Nanobody side chains at a leucine-rich face of SigZ

A tyrosine on a strand near the target's C-terminus was the only aromatic residue in a site otherwise built largely from helical leucines, charged side chains and short loops. The target was the RNA polymerase sigma factor SigZ from Cesiribacter andamanensis, possibly just one domain of it, and the binder was a nanobody. All structures and outcomes here were computed rather than measured, with changes in binding reflecting how a model judged each predicted interface.

Target sequence: MPPEQRLAVCLAEMLQLLPEGDRLPLQWADLEGLPQEEVARRLNMSLSGAKSRIQRARIKLRQQLEECCTVALDSGGKITDYYPKKGC

Starting nanobody: QVKLQESGGGLVQPGESLTLSCAVSVRFFIIAPMGWYRQAPGKQREMVASIGEGGDTYYLDSVKGRFTVSRDNTKNTVKLQMNSLKPEDTAIYYCNAVVFEGGSFERYWGQGTQVTVSS

The predicted pose of the binder on its target:
């Protein structure tokens, strides 16, 4: 399986594991490309609150990937490949 | 490295149509939303249209019904069909893509293409 397909599998699995309160803002902002003002409207919160929620969701997604996928890193610490771990 | 290459801008008369196109060049990636922003002189950049990997679309209210965004996931290309153009649509139009790489979503921009609707 090519690395980009393995990345797609890991991303899909980790998104499903996020609580709805983190997953929905992330899906709207980063997968569907809605403006942050629209995300704020959907969450019934201020623009700054929505920005913070999205930022925290991104951090949680990164943490989930690091915990539940074996990752390969380059010399700068950038993740270059993903393998799902069993038991997550 | 991610590269965005835009085409299709120009000068037109009110009521005419233009099609903008943008190709996204990436490696080791998931391309999430693709879309178009615009910036008129003295104004902030605003989203015009966005289309997700699965085909969900979002439009700025003032262009809804006139503009259509589409994408070809096999060519990583996004297009904006702009019909019934008005002088207020005059702006630099920027291609945009969000790419998942290195564990995060990163936003990339094209160089911009000028669209001018004369009055």
């Amino acid at each position: 399986m090519p690395p980009e397909q393995r990345l797609a599998v890991c991303l899909a699995e980790m998104l499903q594991l996020l609580p709805e309160g983190d997953r929905l803002p992330l899906q709207w902002a980063d997968l569907e490309g809605l403006p942050q003002e629209e995300v704020a409207r959907r969450l019934n919160m201020s623009l700054s609150g929505a920005k913070s929620r999205i930022q925290r969701a991104r951090i949680k997604l990164r943490q989930q990937l690091e915990e539940c996928c074996t990752v390969a890193l380059d010399s700068g610490g950038k993740i270059t490949d993903y393998y799902p771990k069993k038991g997550c | 490295q991610v590269k965005l290459q835009e085409s299709g801008g120009g000068l037109v008369q009110p009521g005419e149509s233009l099609t903008l196109s943008c190709a996204v060049s990436v490696r080791f990636f998931i391309i999430a939303p693709m879309g178009w922003y615009r910036q008129a002189p003295g104004k902030q950049r605003e989203m015009v249209a966005s289309i997700g990997e699965g085909g969900d679309t979002y439009y700025l209210d003032s262009v809804k019904g006139r503009f259509t965004v589409s994408r070809d996931n096999t060519k990583n290309t996004v297009k904006l069909q702009m019909n019934s153009l008005k002088p207020e649509d005059t702006a630099i139009y920027y291609c945009n893509a969000v790419v998942f790489e290195g564990g995060s979503f990163e936003r990339y921009w094209g160089q911009g293409t000028q669209v001018t609707v004369s009055s």

Residues are numbered sequentially along each chain, not by an antibody scheme. Every swap was in the binder, and each design was built from and compared with the current lead, initially the starting nanobody. Its CDR3 loop lay against the target's leucines and reached target Y82, CDR1 touched the first helix and the stretch around target L31, and CDR2 met the adjoining loop.

The first design combined F29L, G103S and F105G. Binder F29 had grazed target E4, the G103 backbone had hydrogen-bonded to target Y82, and F105 had nestled among target L11, L26, D30, L31 and L61. Predicted binding was sharply reduced, and the model could not place the binder reliably. Removing a ring from a leucine pocket was a plausible cause, though the swaps were not separated.

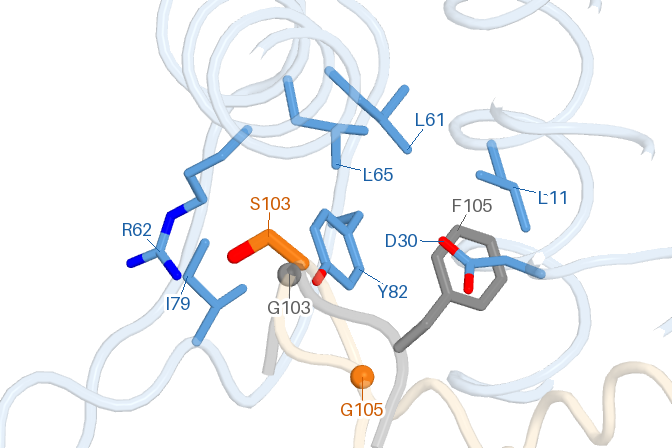
F105G and G103S overlaid on the lead's pose near target L11, L61 and Y82, with old side chains gray, new ones orange and target residues blue. These views use one predicted model apiece and draw its polar contacts as dashes; some don't hold up in repeat predictions, and the text doesn't count them.

Next came S50R, Y58V and G103T. In CDR2, S50 had hydrogen-bonded to the backbone of target E32 and G33, and Y58 had rested against target L34, P35 and E38; G103 had its bond to target Y82. This was a poorer predicted binder, with an uncertain pose. Arginine may have crowded the target's backbone, or valine fallen short of the loop.

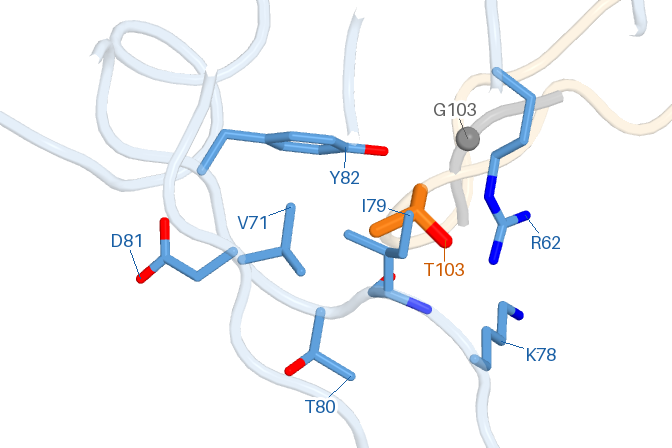
G103T overlaid on the lead's pose near target R62, V71 and Y82.

P33K, D56E and Y58A changed the proline lying along target D30 to G33, an aspartate close to the like-charged target E32, and the tyrosine over the target's loop. The modelled interaction got weaker, and no dependable pose emerged. Glutamate kept the unfavorable charge while alanine gave up a broad ring, although no swap could be blamed individually.

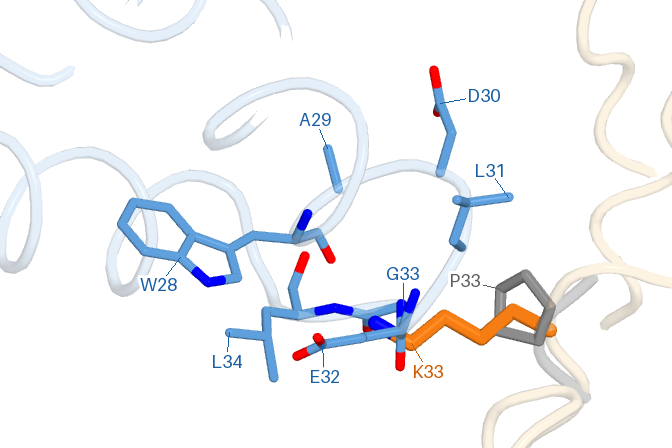
P33K overlaid on the lead's pose beside target D30 to G33.

F105H altered only the CDR3 ring in the pocket around target L11, L26, L31 and L61. It was predicted to be very harmful, leaving the binder's position unresolved. Histidine is flat too, but smaller and polar, so the pocket seemed to need more than just a ring.

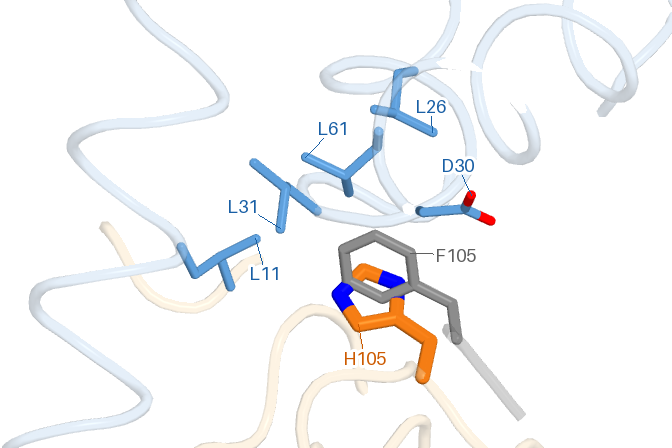
F105H overlaid on the lead's pose among target L11, L26, D30, L31 and L61.

S50K and Y58N replaced the serine bonded to the target's backbone and the tyrosine against target L34 and P35. The design was predicted to bind much worse and had no settled pose. Lysine could in principle pair with target E32, but its length may have been awkward where a small serine had fitted, and asparagine offered little nonpolar surface.

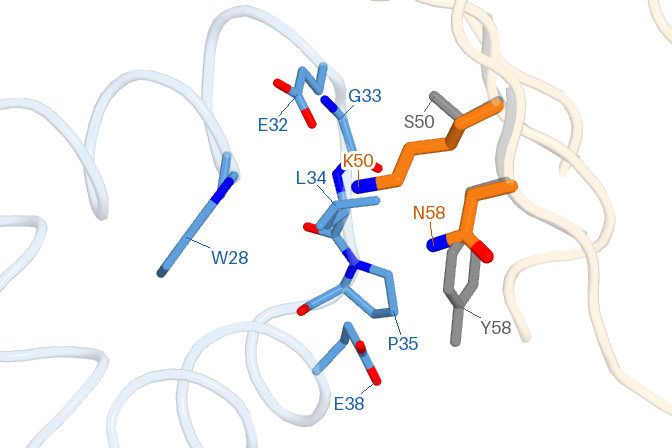
Y58N and S50K overlaid on the lead's pose near target E32, L34 and P35.

Another design joined I30L, P33A and Y58I. Binder I30 had touched target L7 and A8, P33 the stretch from target D30 to G33, and Y58 the loop beyond. Predicted binding was reduced. With the pose in doubt, contacts could not explain why, though all the designs that had replaced the Y58 ring so far had lost ground.

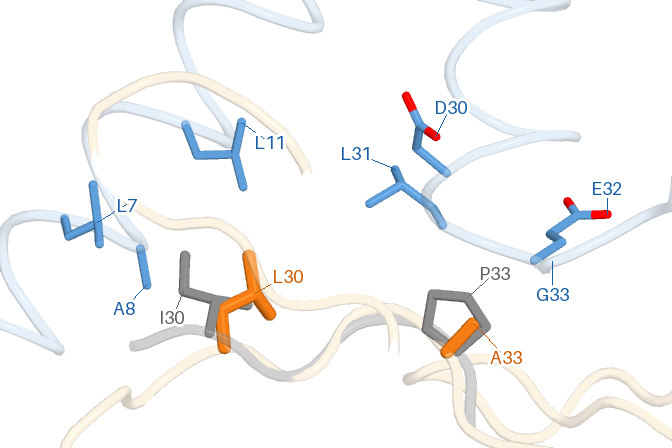
I30L and P33A overlaid on the lead's pose near target L7, A8, L31 and E32.

F29Y, P33A and G103F were then tried together. Binder F29 had only brushed target E4, P33 had lined target D30 to G33, and G103 had reached target Y82 through its backbone. The result was a better predicted binder and became the current lead. Y29 made no lasting contact, A33 touched only target E32, and binder V98 now met target D30. The new F103 ring spread across target R62, L65, E66, V71 and Y82. Covering this partly nonpolar patch between helix and strand was the likeliest benefit, though it was not tested alone.

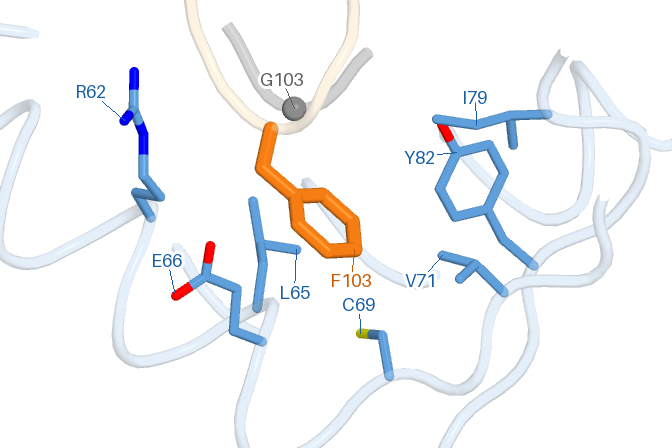
G103F among target R62, L65, E66, V71 and Y82.

Y58H and F105L changed the binder's rings at the target's L34 and P35 loop and in its leucine pocket. The modelled interaction got far weaker, with no trustworthy pose. Leucine is hydrophobic but lacks phenylalanine's broad, flat face, which may have mattered; the histidine could also have contributed.

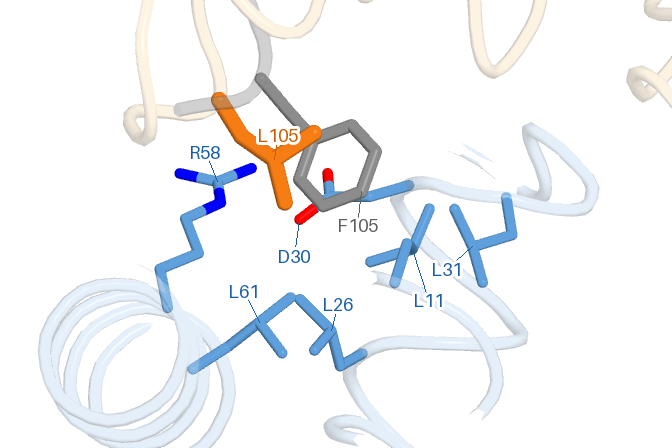
F105L near target L11, L26, L31 and L61.

S104E replaced a CDR3 serine that had made only glancing contact with target R62. Predicted binding was improved, and this design took over as the current lead. E104 lay against target R62 and formed a salt bridge with it, while binder F103 lost touch with that arginine and binder M47 with target L34. Pairing opposite charges beside the hydrophobic patch probably outweighed those losses.

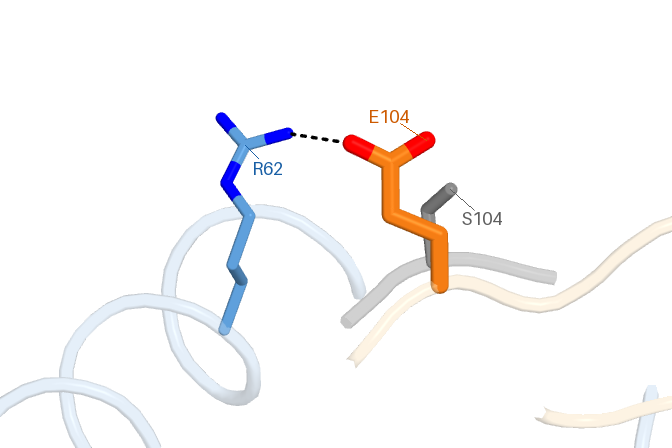
S104E beside target R62.

F105Y added a hydroxyl to the ring then resting against target L26, D30, L31 and L61. This made a far poorer predicted binder, which the model could not position with confidence. A buried hydroxyl needs both room and a hydrogen-bond partner, and the pocket may have offered neither.

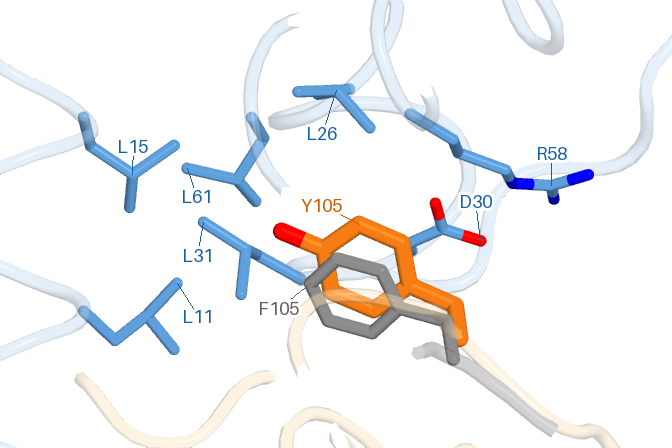
F105Y overlaid on the lead's pose near target L11, L26, L31 and L61.

A33F and V98I enlarged the binder residues touching target E32 and D30, respectively. The pair was predicted to be very harmful, and the pose became uncertain. Extra bulk may have held the binder away from this close-fitting acidic stretch.

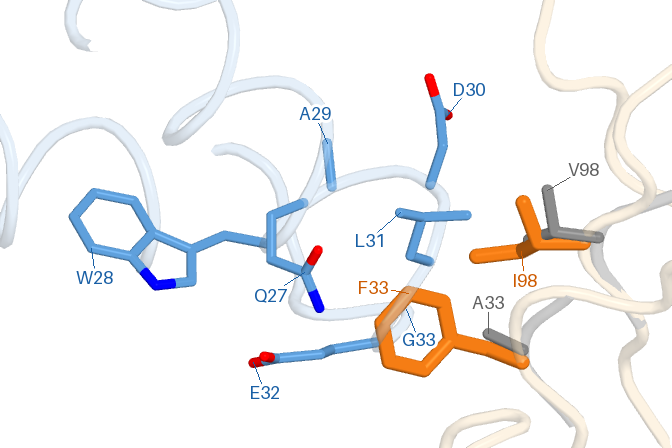
A33F and V98I overlaid on the lead's pose along target A29 to G33.

The next design carried A33P, Y58F and F100Y. Binder A33 had touched target E32, Y58 had covered the target's loop and hydrogen-bonded to its E38, and F100 had sat among target L7, L11, L61 and L65. It was predicted to bind far worse. The restored proline regained its original contacts, but binder V98 left target D30. F58 stayed on the loop without the hydrogen bond, and Y100 kept only target L11 and L65. A hydroxyl among leucines was one suspect, and the missing bond another.

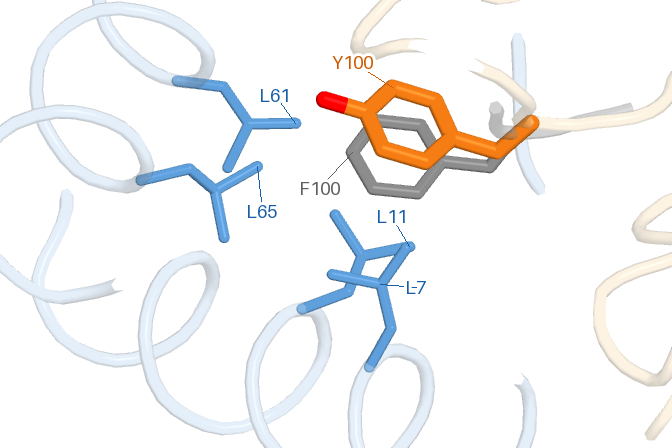
F100Y among target L7, L11, L61 and L65.

A32P and G54Y changed a CDR1 alanine against target L31 and a CDR2 glycine with no stable target contact. The modelled interaction got stronger, making this the current lead. P32 still touched target L31, and Y54 found no steady partner. Elsewhere, binder I30 reached target E4, M47 regained target L34, and Y58 left target E38 and hydrogen-bonded to target E32. The swapped residues' own contacts did not explain the gain; proline may have stiffened CDR1 in a useful shape.

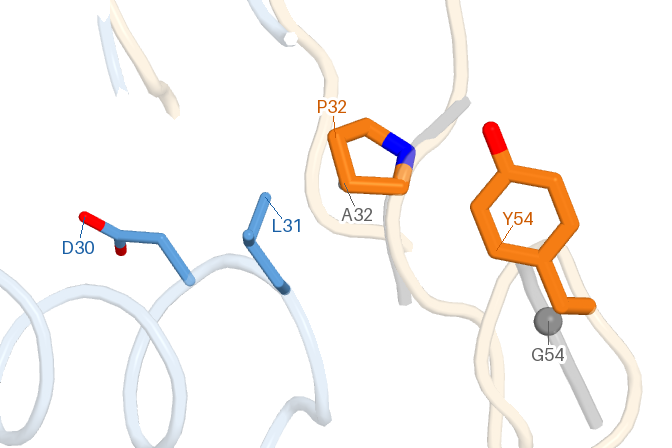
A32P and G54Y, with target D30 and L31.

F28K, Y29K and F105Y followed. Binder F28 had leaned on target P3, I79 and T80, with a backbone hydrogen bond to target Y82; Y29 had skimmed target E4; and F105 had filled the leucine pocket. Predicted binding was greatly reduced, with no reliable placement. F105Y alone had already caused a large drop in an earlier lead, so the lysines' share was unclear.

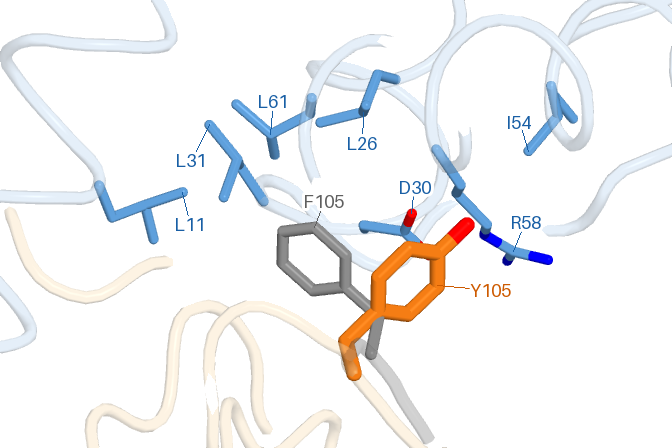
F105Y overlaid on the lead's pose near target L11, L26, D30 and L61.

F100I exchanged the ring against target L7, L11 and L65 for a branched aliphatic side chain. The design was a much poorer predicted binder. I100 only grazed target L7 and L11, and binder F105 lost target L11 and L31. Isoleucine apparently lacked the reach to fill this space, and the two phenylalanines seemed to seat each other.

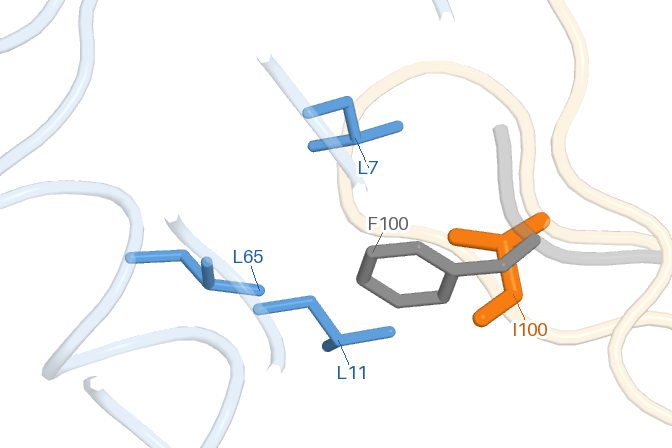
F100I near target L7, L11 and L65.

S50R, now alone, replaced the serine hydrogen-bonded to the backbone of target E32. The swap was predicted to be very harmful. R50 did form a salt bridge with target E32, but the pose shifted. Binder Y37, V98 and F103 picked up contacts, while binder F28 came away from target P3, I79 and T80. Making room for the long side chain probably cost more than the charge pair returned.

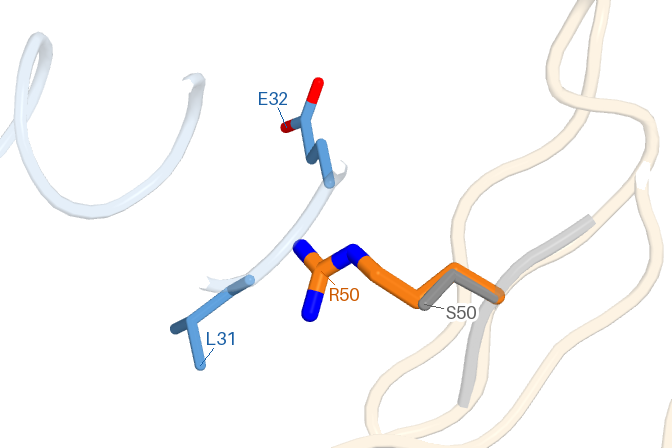
S50R near target L31 and E32, with the old binder overlaid on the new pose.

F100L, F103Q and R107F all fell in CDR3. F100 had touched target L7, L11 and L65; F103 had covered target L7, L65, E66, C69, V71 and Y82; and R107 had hydrogen-bonded to the backbone of target A29. The modelled interaction got much weaker, and the pose was unresolved. Losing both rings and a hydrogen-bond donor offered several possible causes.

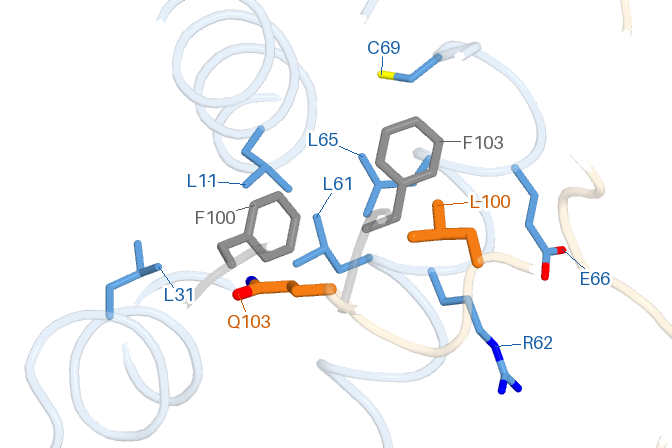
F103Q and F100L near target L11, L65, E66 and C69.

Y58I and F100Y replaced the tyrosine that bonded to target E32 and touched target L34, and the phenylalanine against target L7, L11 and L65. This design was predicted to bind much worse, without a credible pose. As with the earlier F100Y design, the hydroxyl at position 58 vanished too, so the two effects remained entangled.

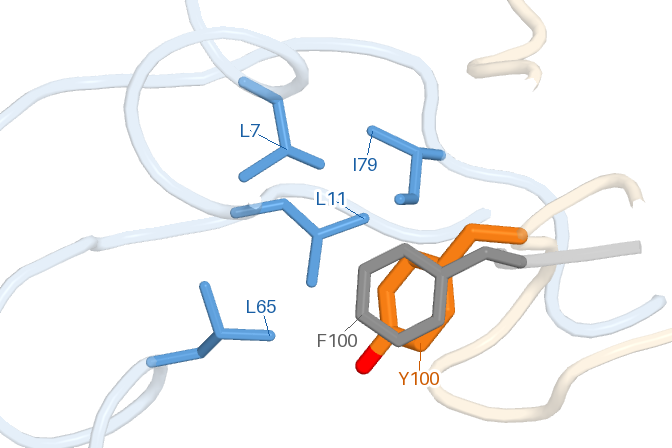
F100Y near target L7, L11, L65 and I79.

F105N put a small amide in place of the ring among target L11, L26, D30, L31 and L61. Predicted binding was heavily reduced. N105 hydrogen-bonded to target D30 and touched target R58, but abandoned the leucines. Binder F100 traded target L7 and L65 for L61, and binder E101 lost target I79. A polar bond at the rim seemed a poor substitute for filling the pocket.

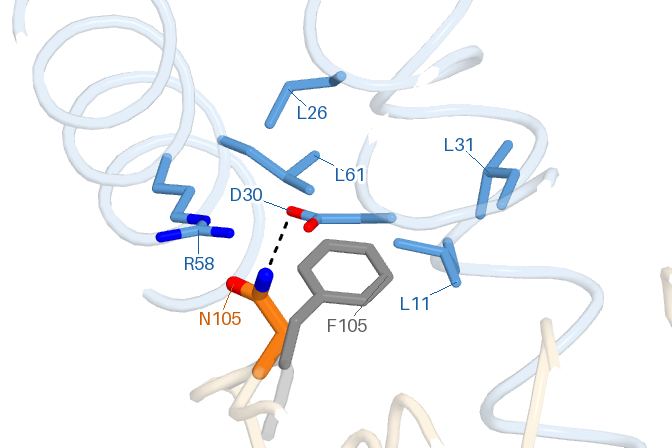
F105N near target L11, L26, D30, R58 and L61.

The best design overall carried F29Y, A32P, P33A, G54Y, G103F and S104E. It was a far better predicted binder than the starting nanobody, with a confidently modelled interface.

Final nanobody: QVKLQESGGGLVQPGESLTLSCAVSVRFYIIPAMGWYRQAPGKQREMVASIGEYGDTYYLDSVKGRFTVSRDNTKNTVKLQMNSLKPEDTAIYYCNAVVFEGFEFERYWGQGTQVTVSS

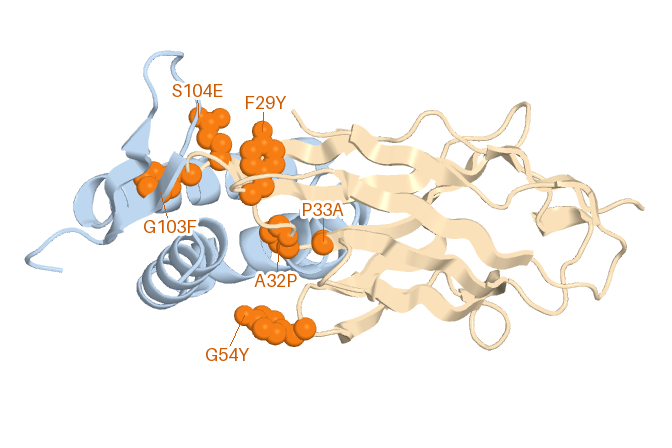
The final complex, with the target pale blue, the binder pale orange and side chains that differ from the start as orange spheres.

Taken together, the predictions favored three CDR3 phenylalanines on this target: F105 in the pocket of target L11, L26, L31 and L61, F100 against target L7, L11 and L65, and F103 between target L65, V71 and Y82. The evidence was firmest at binder position 105, where histidine, tyrosine and asparagine each caused a large predicted loss alone; isoleucine did the same at 100. Binder F28 and I30 extended the nonpolar contact along the target's first helix.

Around that core, the predictions favored small binder residues at 33 and 50, proline at 32 (tested only with G54Y), and tyrosine at 58 beside target E32 and L34, although 58 was never changed alone. Glutamate at 104 was predicted to help near target R62, though its salt bridge was not evident in the final model. The changes to avoid, by these predictions, were shrinking the central rings, adding polar groups among the target's leucines, and crowding the target's D30 to G33 stretch with bulky side chains, even ones of complementary charge.